A binder for this site has to cover a shallow-sounding mix of chemistry: helical surface rich in small, nonpolar side chains, interspersed with hydroxyls and charges. Alanine and proline give little to grip, while any polar group that gets buried needs a new partner to make up for lost water. The target is an antibiotic biosynthesis monooxygenase family protein from Micrococcales, and the binder is a 70-residue helical miniprotein. Every structure and effect described here is computed, and no binding has been measured.

Target: MSVLEVAQLTIRDGNQSAFEADFANAHRYVQEAEGHLSSELRKSTDTDTNYVFLVEWQRLEDHIEVFAASPEFAAFQSVIGPHLAGEPSVEHYEKI

Starting binder: SKAEKVIEKLKEVFKKYGKDYSKMLDKLVKAIEKDPDRLVDIIEIIINNQGDDFDLFLKYLEKVLKAVEQ

Backbone model:
Amino acid sequence: MSVLEVAQLTIRDGNQSAFEADFANAHRYVQEAEGHLSSELRKSTDTDTNYVFLVEWQRLEDHIEVFAASPEFAAFQSVIGPHLAGEPSVEHYEKI
Amino acid sequence: SKAEKVIEKLKEVFKKYGKDYSKMLDKLVKAIEKDPDRLVDIIEIIINNQGDDFDLFLKYLEKVLKAVEQ
């Protein structure tokens, strides 16, 4: 059963443009992951520092077990992490 | 080669902060040489994005080693 990862990100104020550029350069590490079906980053229209990263995974385990333990995730974290104001909020959803 | 250049950068970072990390460095060099197509770009991006924060540098490199030593 495919699942939608919803990762809510809060970016350090003033870092938004740099974050968006760095995300674009690191997005491939998520896109290349086994079980990745689609993903996109969206910016909040309500709160200028808030973004959501939406990733569809073939299986929950592809995200939380396989990708989470990969060197590609380490690379992705190293690029994105400096811009984060706090820990991302992550939930997973399945179709009804 | 691109692998040789990334290994040189890696050695320079460890040397700059350089204490008792020679075993970790040897493991990283061996891992890069075994799978350069995958790991050269990954190691380079980690090096380039941590600035002077050696603790974060070690954190992400340890994750890479853990992942490849499975």
């Amino acid at each position: 059963m495919s699942v939608l990862e919803v990762a809510q990100l809060t970016i350090r104020d003033g870092n938004q443009s740099a974050f968006e550029a760095d995300f674009a350069n690191a997005h491939r590490y998520v896109q290349e992951a086994e079980g990745h079906l689609s993903s996109e980053l969206r910016k909040s229209t309500d709160t200028d520092t808030n973004y959501v990263f939406l990733v569809e995974w073939q299986r929950l385990e592809d995200h939380i077990e396989v990708f989470a333990a990969s060197p590609e995730f380490a690379a992705f974290q190293s690029v994105i992490g400096p811009h984060l104001a706090g820990e991302p909020s992550v939930e997973h959803y399945e179709k009804i | 080669s691109k692998a040789e250049k990334v290994i040189e950068k890696l050695k320079e970072v460890f040397k700059k902060y350089g204490k008792d990390y020679s075993k970790m460095l040897d493991k990283l060099v061996k891992a890069i040489e075994k799978d350069p197509d995958r790991l050269v770009d990954i190691i380079e991006i980690i090096i380039n994005n941590q600035g002077d924060d050696f603790d974060l540098f070690l954190k992400y490199l340890e994750k890479v080693l853990k992942a490849v030593e499975q």

The binder's third and fourth helices, with the loop between them, face target Tyr29 and the stretch from Ser70 to Val79. Edits always refer to the binder. Each mutant is compared with the parent sequence, meaning the best design up to that point.

## I45M+I46T

Both positions lie in helix 3, where Ile45 packs against target Tyr29, Ala75 and Val79, and Ile46 only grazes target Ala74, Ala75 and Ser78. The mutant underperforms in silico. Met45 loses Ala75, and Thr46 rests on Ser78. Binder Asp41 and Val68 gain contacts, but Lys63 and Val64 lose theirs, which suggests that helix 4 sits less well.

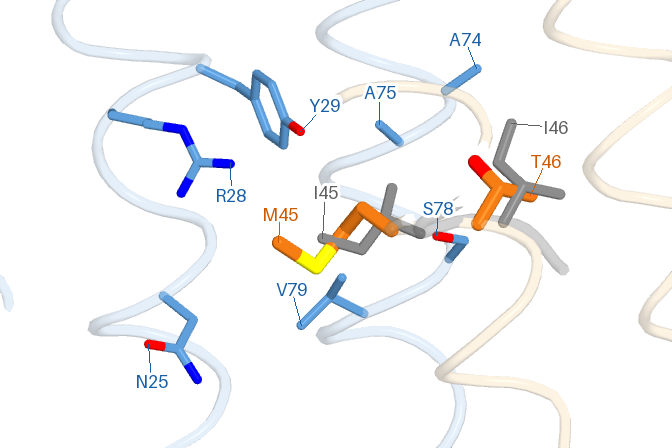
I45M+I46T near target Tyr29, Ala75, Ser78 and Val79, with old side chains gray, new ones orange and target residues blue. These views use one predicted model apiece and draw its polar contacts as dashes; the text goes by what most predictions agree on, which may be fewer bonds.

## R38F+Q50K

Arg38 in helix 3 lies on target Pro71 and forms a salt bridge with Glu72, while loop residue Gln50 hydrogen-bonds to the target's Ser78 backbone. Predicted affinity falls sharply, and no reliable binding mode emerges. Phenylalanine cannot pair with a carboxylate, a plausible cause, though the lysine may contribute.

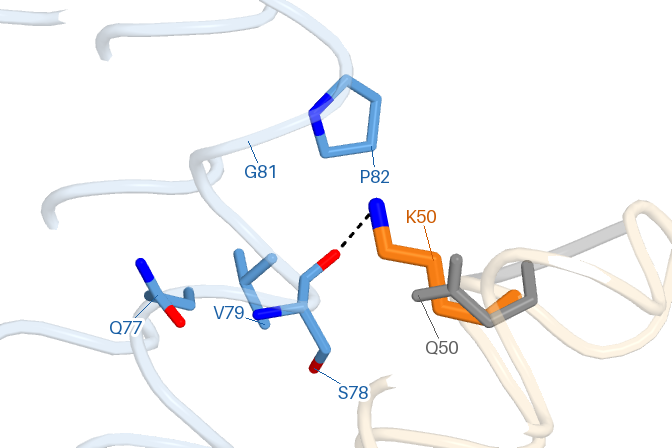
Q50K beside target Gln77, Ser78, Val79 and Pro82.

## R38N+Y60L

This pair replaces Arg38, the partner of target Glu72, and Tyr60 in helix 4, which covers target Gln77 and Ser78. It is predicted to destabilize the complex severely, leaving the binder's placement uncertain. Asparagine is short and neutral, and leucine lacks a flat ring, so two anchors may be lost at once.

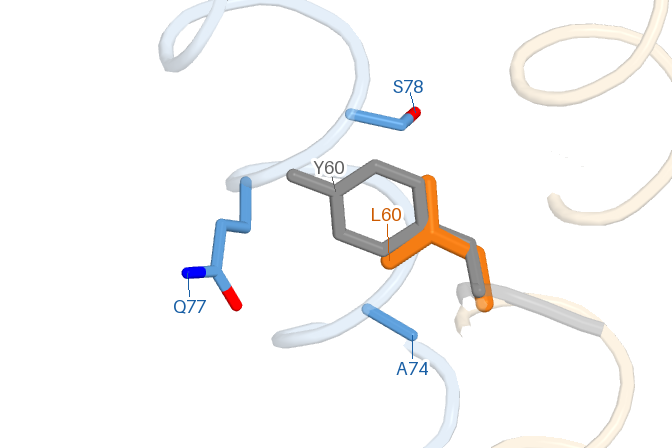
Y60L with target Ala74, Gln77 and Ser78.

## I42V+I45T

Ile42 in helix 3 touches target Tyr29, Pro71, Glu72 and Ala75, and Ile45, one turn along, touches Tyr29, Ala75 and Val79. Predicted affinity rises, and this becomes the parent sequence. Val42 gives up only Tyr29. Thr45 leaves Val79 but adds a hydrogen bond to Tyr29, as do both the backbone and side chain of binder Asp41. Smaller side chains probably let the helix settle around the tyrosine and satisfy its hydroxyl.

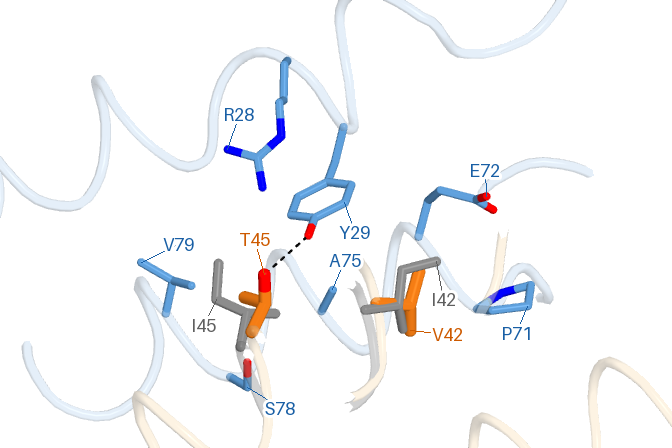
I42V+I45T among target Tyr29, Pro71, Glu72, Ala75 and Val79.

## R38Y+K63F

Arg38 holds target Pro71 and Glu72, and Lys63 in helix 4 packs on target Ala74 and hydrogen-bonds to Gln77. The mutant underperforms badly in silico. Tyr38 keeps both neighbors but offers Glu72 only a neutral hydrogen bond. Phe63 spreads over target Ala69, Ser70, Phe73 and Ala74, abandoning Gln77, and binder Val42 and Ile46 each lose a contact. The added aromatic packing apparently cannot repay these losses.

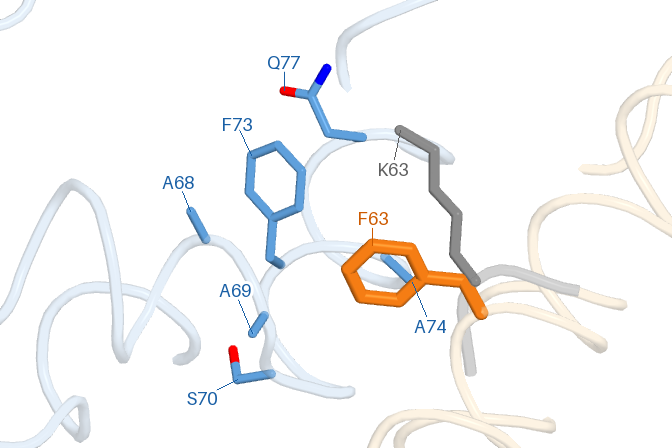
K63F near target Ala69, Ser70, Phe73, Ala74 and Gln77.

## I46V+K63Q

Ile46 now rests on target Ala75, while Lys63 still contacts Ala74 and Gln77. These edits are predicted to stabilize the complex and are carried forward. Gln63 keeps the hydrogen bond to Gln77, Val46 only brushes Ala75 and Ser78, and binder Val64 eases off target Pro71. Thinner packing does not explain a gain, although a neutral amide may be cheaper to bury than a lysine.

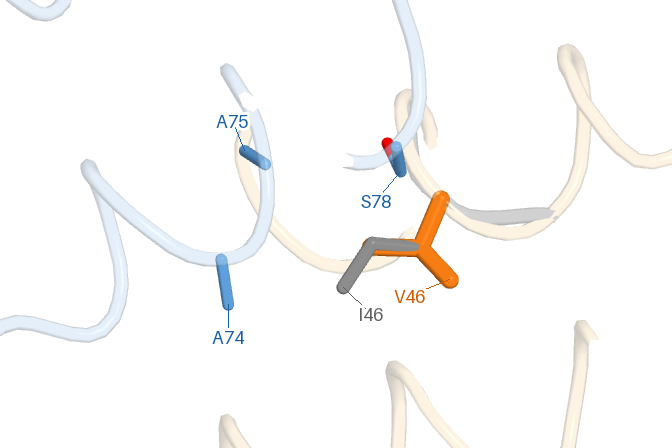
I46V beside target Ala74, Ala75 and Ser78.

## D41N+Q50T+Q63V

Asp41 in helix 3 forms a salt bridge with target Arg28 and hydrogen bonds with Tyr29. Gln50 bonds to the target's Ser78 backbone, and Gln63 to Gln77. Predicted affinity drops steeply, with no dependable pose. Removing a charge and altering two hydrogen-bonding side chains together likely costs too much, but the blame cannot be divided.

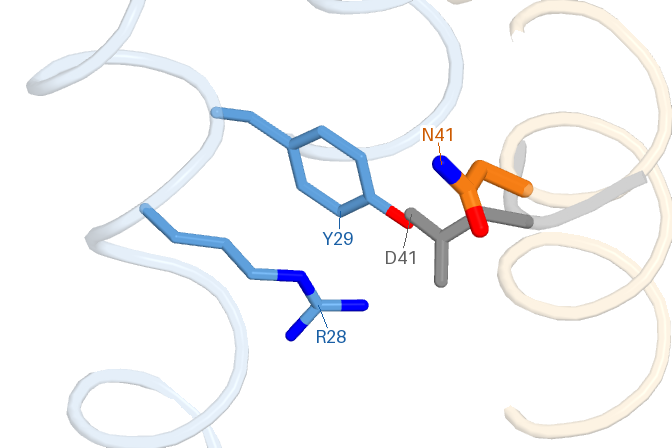
D41N overlaid on the earlier design's pose, with target Arg28 and Tyr29.

## Y21G+Q50P

Tyr21 sits in a loop with no lasting target contact, and Gln50 bonds to the target's Ser78 backbone. The pair is predicted to destabilize the complex. Neither new residue engages the target, and binder Arg38, Asp41 and Val42 each shed some packing, while Val46 and Val64 gain some. The lost hydrogen bond could matter, as could a glycine loosening the binder's fold.

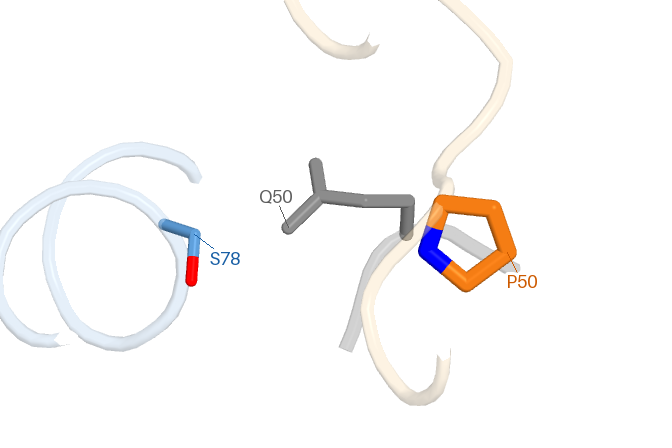
Q50P next to target Ser78.

## N49R+F57L

Loop residue Asn49 lies against target Val79, whereas Phe57 in helix 4 has no steady partner on the target. Predicted affinity falls. Arg49 keeps Val79 and adds a salt bridge to target Asp22, and Leu57 stays out of contact, so the interface does not account for the decline. An exposed salt bridge may simply be worth little.

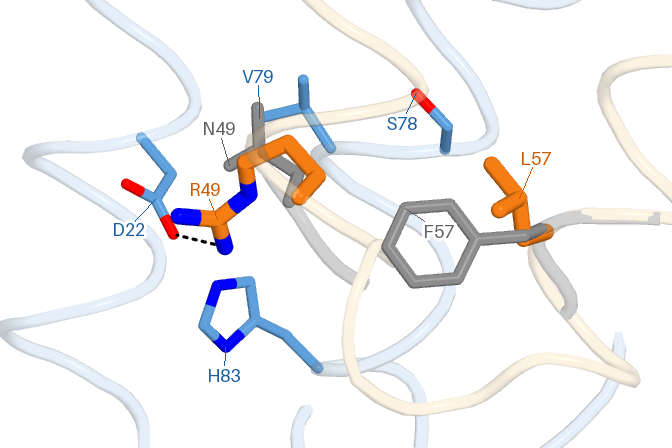
N49R+F57L, with target Asp22, Ser78, Val79 and His83.

## V42H+T45I+Y60T

Val42 sits over target Pro71, Glu72 and Ala75, Thr45 bonds to Tyr29, and Tyr60 covers Gln77 and Ser78. In silico, this mutant underperforms by a wide margin and finds no convincing placement. Histidine may crowd the center, isoleucine cannot hydrogen-bond through its side chain, and threonine is much smaller than the ring it replaces.

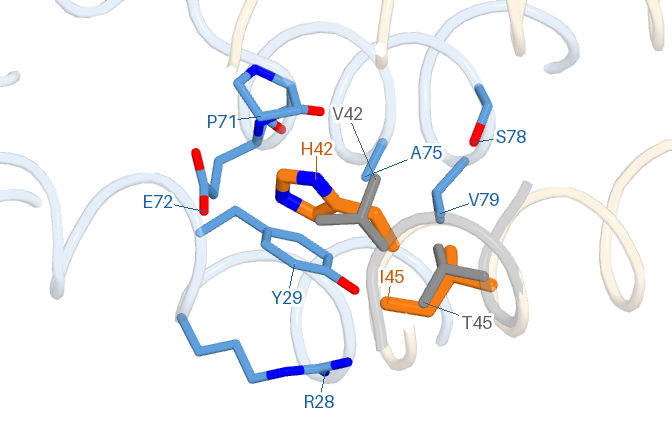
V42H+T45I superimposed on the earlier design's pose, near target Tyr29, Pro71, Glu72 and Ala75.

## R38Y+V42T+V64T

All three old residues border target Pro71: Arg38 also pairs with Glu72, Val42 also meets Glu72 and Ala75, and Val64 in helix 4 makes only a glancing contact. The complex is predicted to be strongly destabilized, and its geometry is uncertain. Beyond losing the salt bridge, the mutant probably puts hydroxyls against a nonpolar ring that cannot satisfy them.

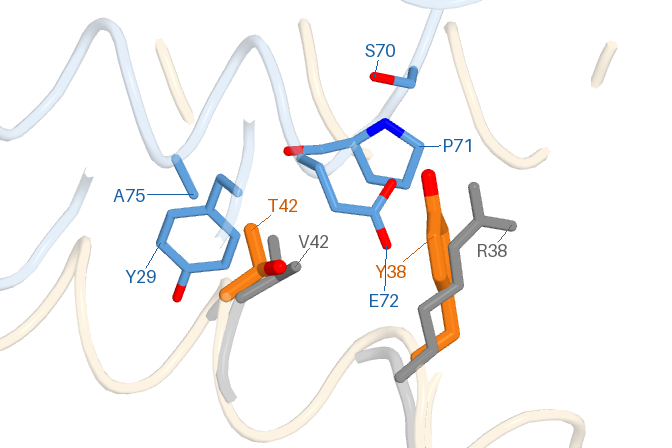
R38Y+V42T placed on the earlier design's pose, with target Tyr29, Pro71, Glu72 and Ala75.

## T45Y+A67V

Thr45 contacts target Tyr29 and Ala75, and Ala67 in helix 4 lies against target Ser70 and Pro71. A large fall in predicted affinity follows, without a trustworthy pose. Both edits add bulk where the chains already meet, so crowding is the likely explanation.

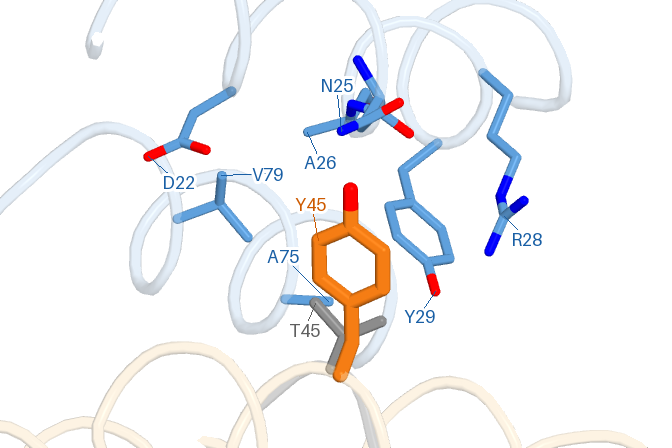
T45Y among target Asn25, Arg28, Tyr29, Ala75 and Val79.

## V46I+N49R+Q50P

Val46 skims target Ala75 and Ser78, Asn49 touches Val79, and Gln50 bonds to the Ser78 backbone. The mutant outperforms the parent sequence in silico and replaces it. Ile46 packs on target Ala74 and Ala75, Arg49 on Ser78, and Pro50 on Val79 and Pro82. Binder Val64 regains target Pro71, while Val42 lets go of Ala75.

N49R and Q50P each appeared earlier in an underperforming mutant, with different contacts. They may work together to reseat the loop, though the restored isoleucine and the absence of Y21G and F57L could also explain the difference.

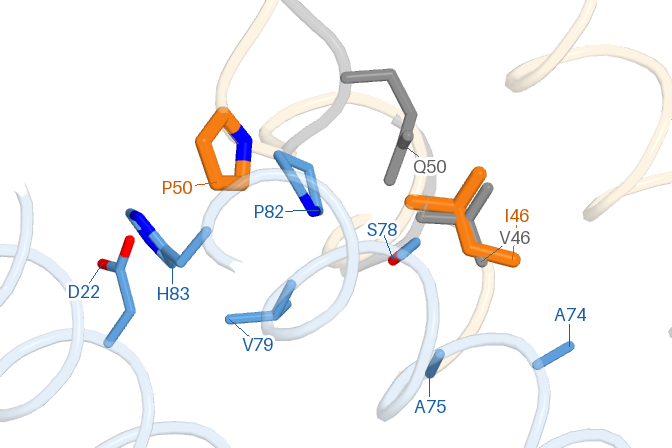
V46I and Q50P, with the old binder laid onto the new pose, near target Ala74, Ala75, Ser78, Val79 and Pro82.

## K2F+L56A

Neither Lys2 in helix 1 nor Leu56 in helix 4 consistently touches the target. Predicted affinity is essentially unchanged, and the parent sequence stays. The replacements make no contact either, which fits the neutral result.

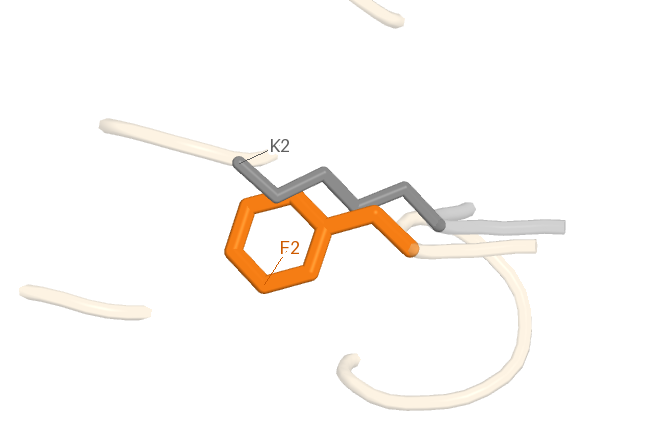
K2F, with no target residue close enough to draw.

## K9R+D35E

Lys9 in helix 1 and loop residue Asp35 both lack stable target contacts. The mutant underperforms in silico. Charges are preserved and neither new side chain engages the target, so the contacts offer no explanation.

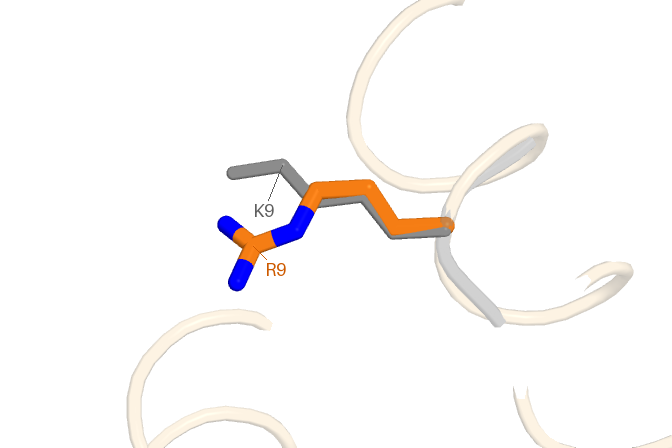
K9R, with no target residue within drawing range.

## K2F+N48D

Lys2 is away from the interface, and Asn48 in helix 3 adjoins the binding loop without holding the target itself. The edits are predicted to destabilize the complex. Binder Pro50 loses target Val79 and Pro82, and Arg49 picks up Val79. Since K2F was tolerated alongside L56A, the likelier cause is Asp48 disturbing the loop.

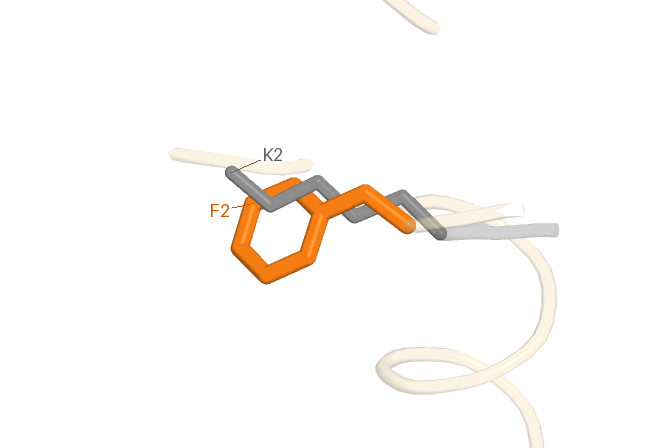
K2F, with no target residue near enough to show.

## Y60H+V64Q

In helix 4, Tyr60 lies across target Gln77 and Ser78, and Val64 against Pro71. Predicted affinity falls a long way, and the binder has no well-defined position. Both replacements are more polar, which probably undermines this helix's packing.

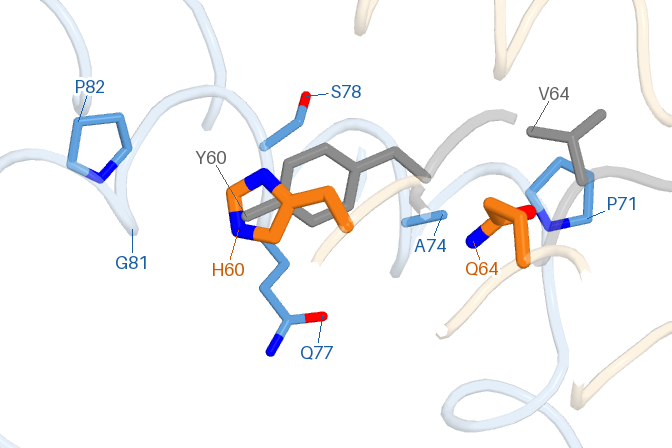
Y60H+V64Q with target Pro71, Ala74, Gln77 and Ser78.

## L28I+D35E+F57L

Binder Leu28 in helix 2, Asp35 and Phe57 have no persistent target contacts. The mutant performs about like the parent sequence in silico and is not adopted. The new residues also stay off the interface, and the fold seems to accommodate them.

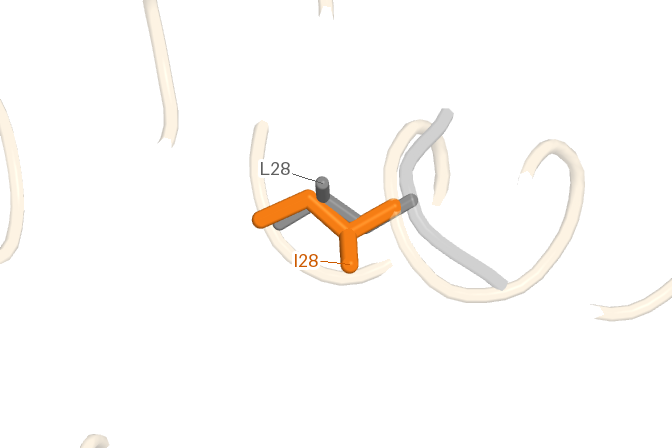
L28I, with no target residue close enough to appear.

## D35E+L56A

Asp35 and Leu56 again start without steady target contacts. The predicted stability of the complex hardly moves, so the parent sequence is retained. Neither replacement engages the target. D35E has now been tolerated twice, which points tentatively to K9R in the earlier K9R+D35E decline.

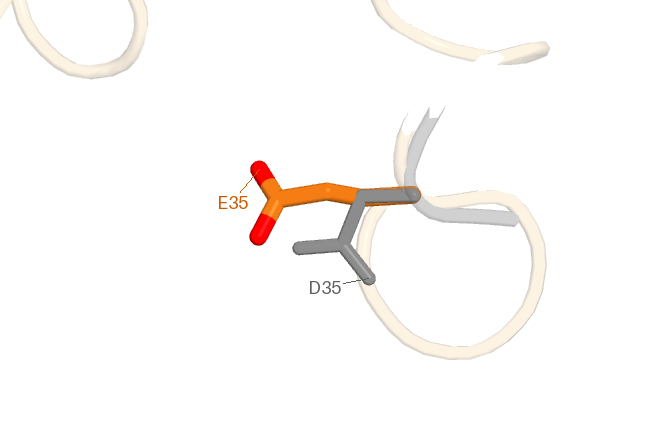
D35E, with no target residue in range.

## What the predictions favor

The best design is the V46I+N49R+Q50P mutant, which differs from the start by I42V+I45T+N49R+Q50P+K63Q. It far outperforms the starting binder in silico, and its interface is modelled with confidence.

Final binder: SKAEKVIEKLKEVFKKYGKDYSKMLDKLVKAIEKDPDRLVDVIETIINRPGDDFDLFLKYLEQVLKAVEQ

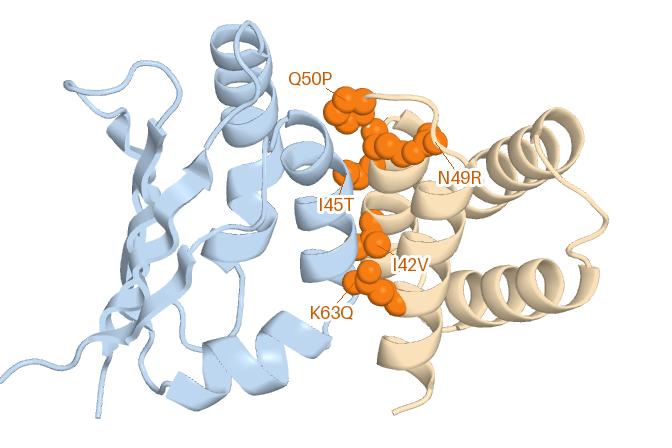
The final complex, with the target pale blue, the binder pale orange and side chains that differ from the start as orange spheres.

Every mutant combines edits, so preferences at single positions are inferences. The predictions favor a compact center, with Val42 over target Pro71 and Glu72, and Thr45 supplying a hydroxyl to target Tyr29. Binder Leu39, Val64 and Ala67 complete a nonpolar rim around Pro71, and Ile46 covers target Ala74 and Ala75.

Complementary charges flank this center: binder Arg38 pairs with target Glu72, and binder Asp41 with target Arg28 while also bonding to Tyr29. Helix 4 does best with Tyr60 across target Gln77 and Ser78 and a hydrogen-bonding residue such as Gln63 facing Gln77. In the loop, Arg49 and Pro50 are favored together with Ile46, extending the packing to target Pro82.

The predictions argue against replacing Arg38 or Tyr60, since every mutant that does so fares far worse. They also discourage bulky residues at binder positions 42, 45 and 67, polar ones at 42 and 64, and aspartate at 48. Edits away from the interface bring no predicted gain.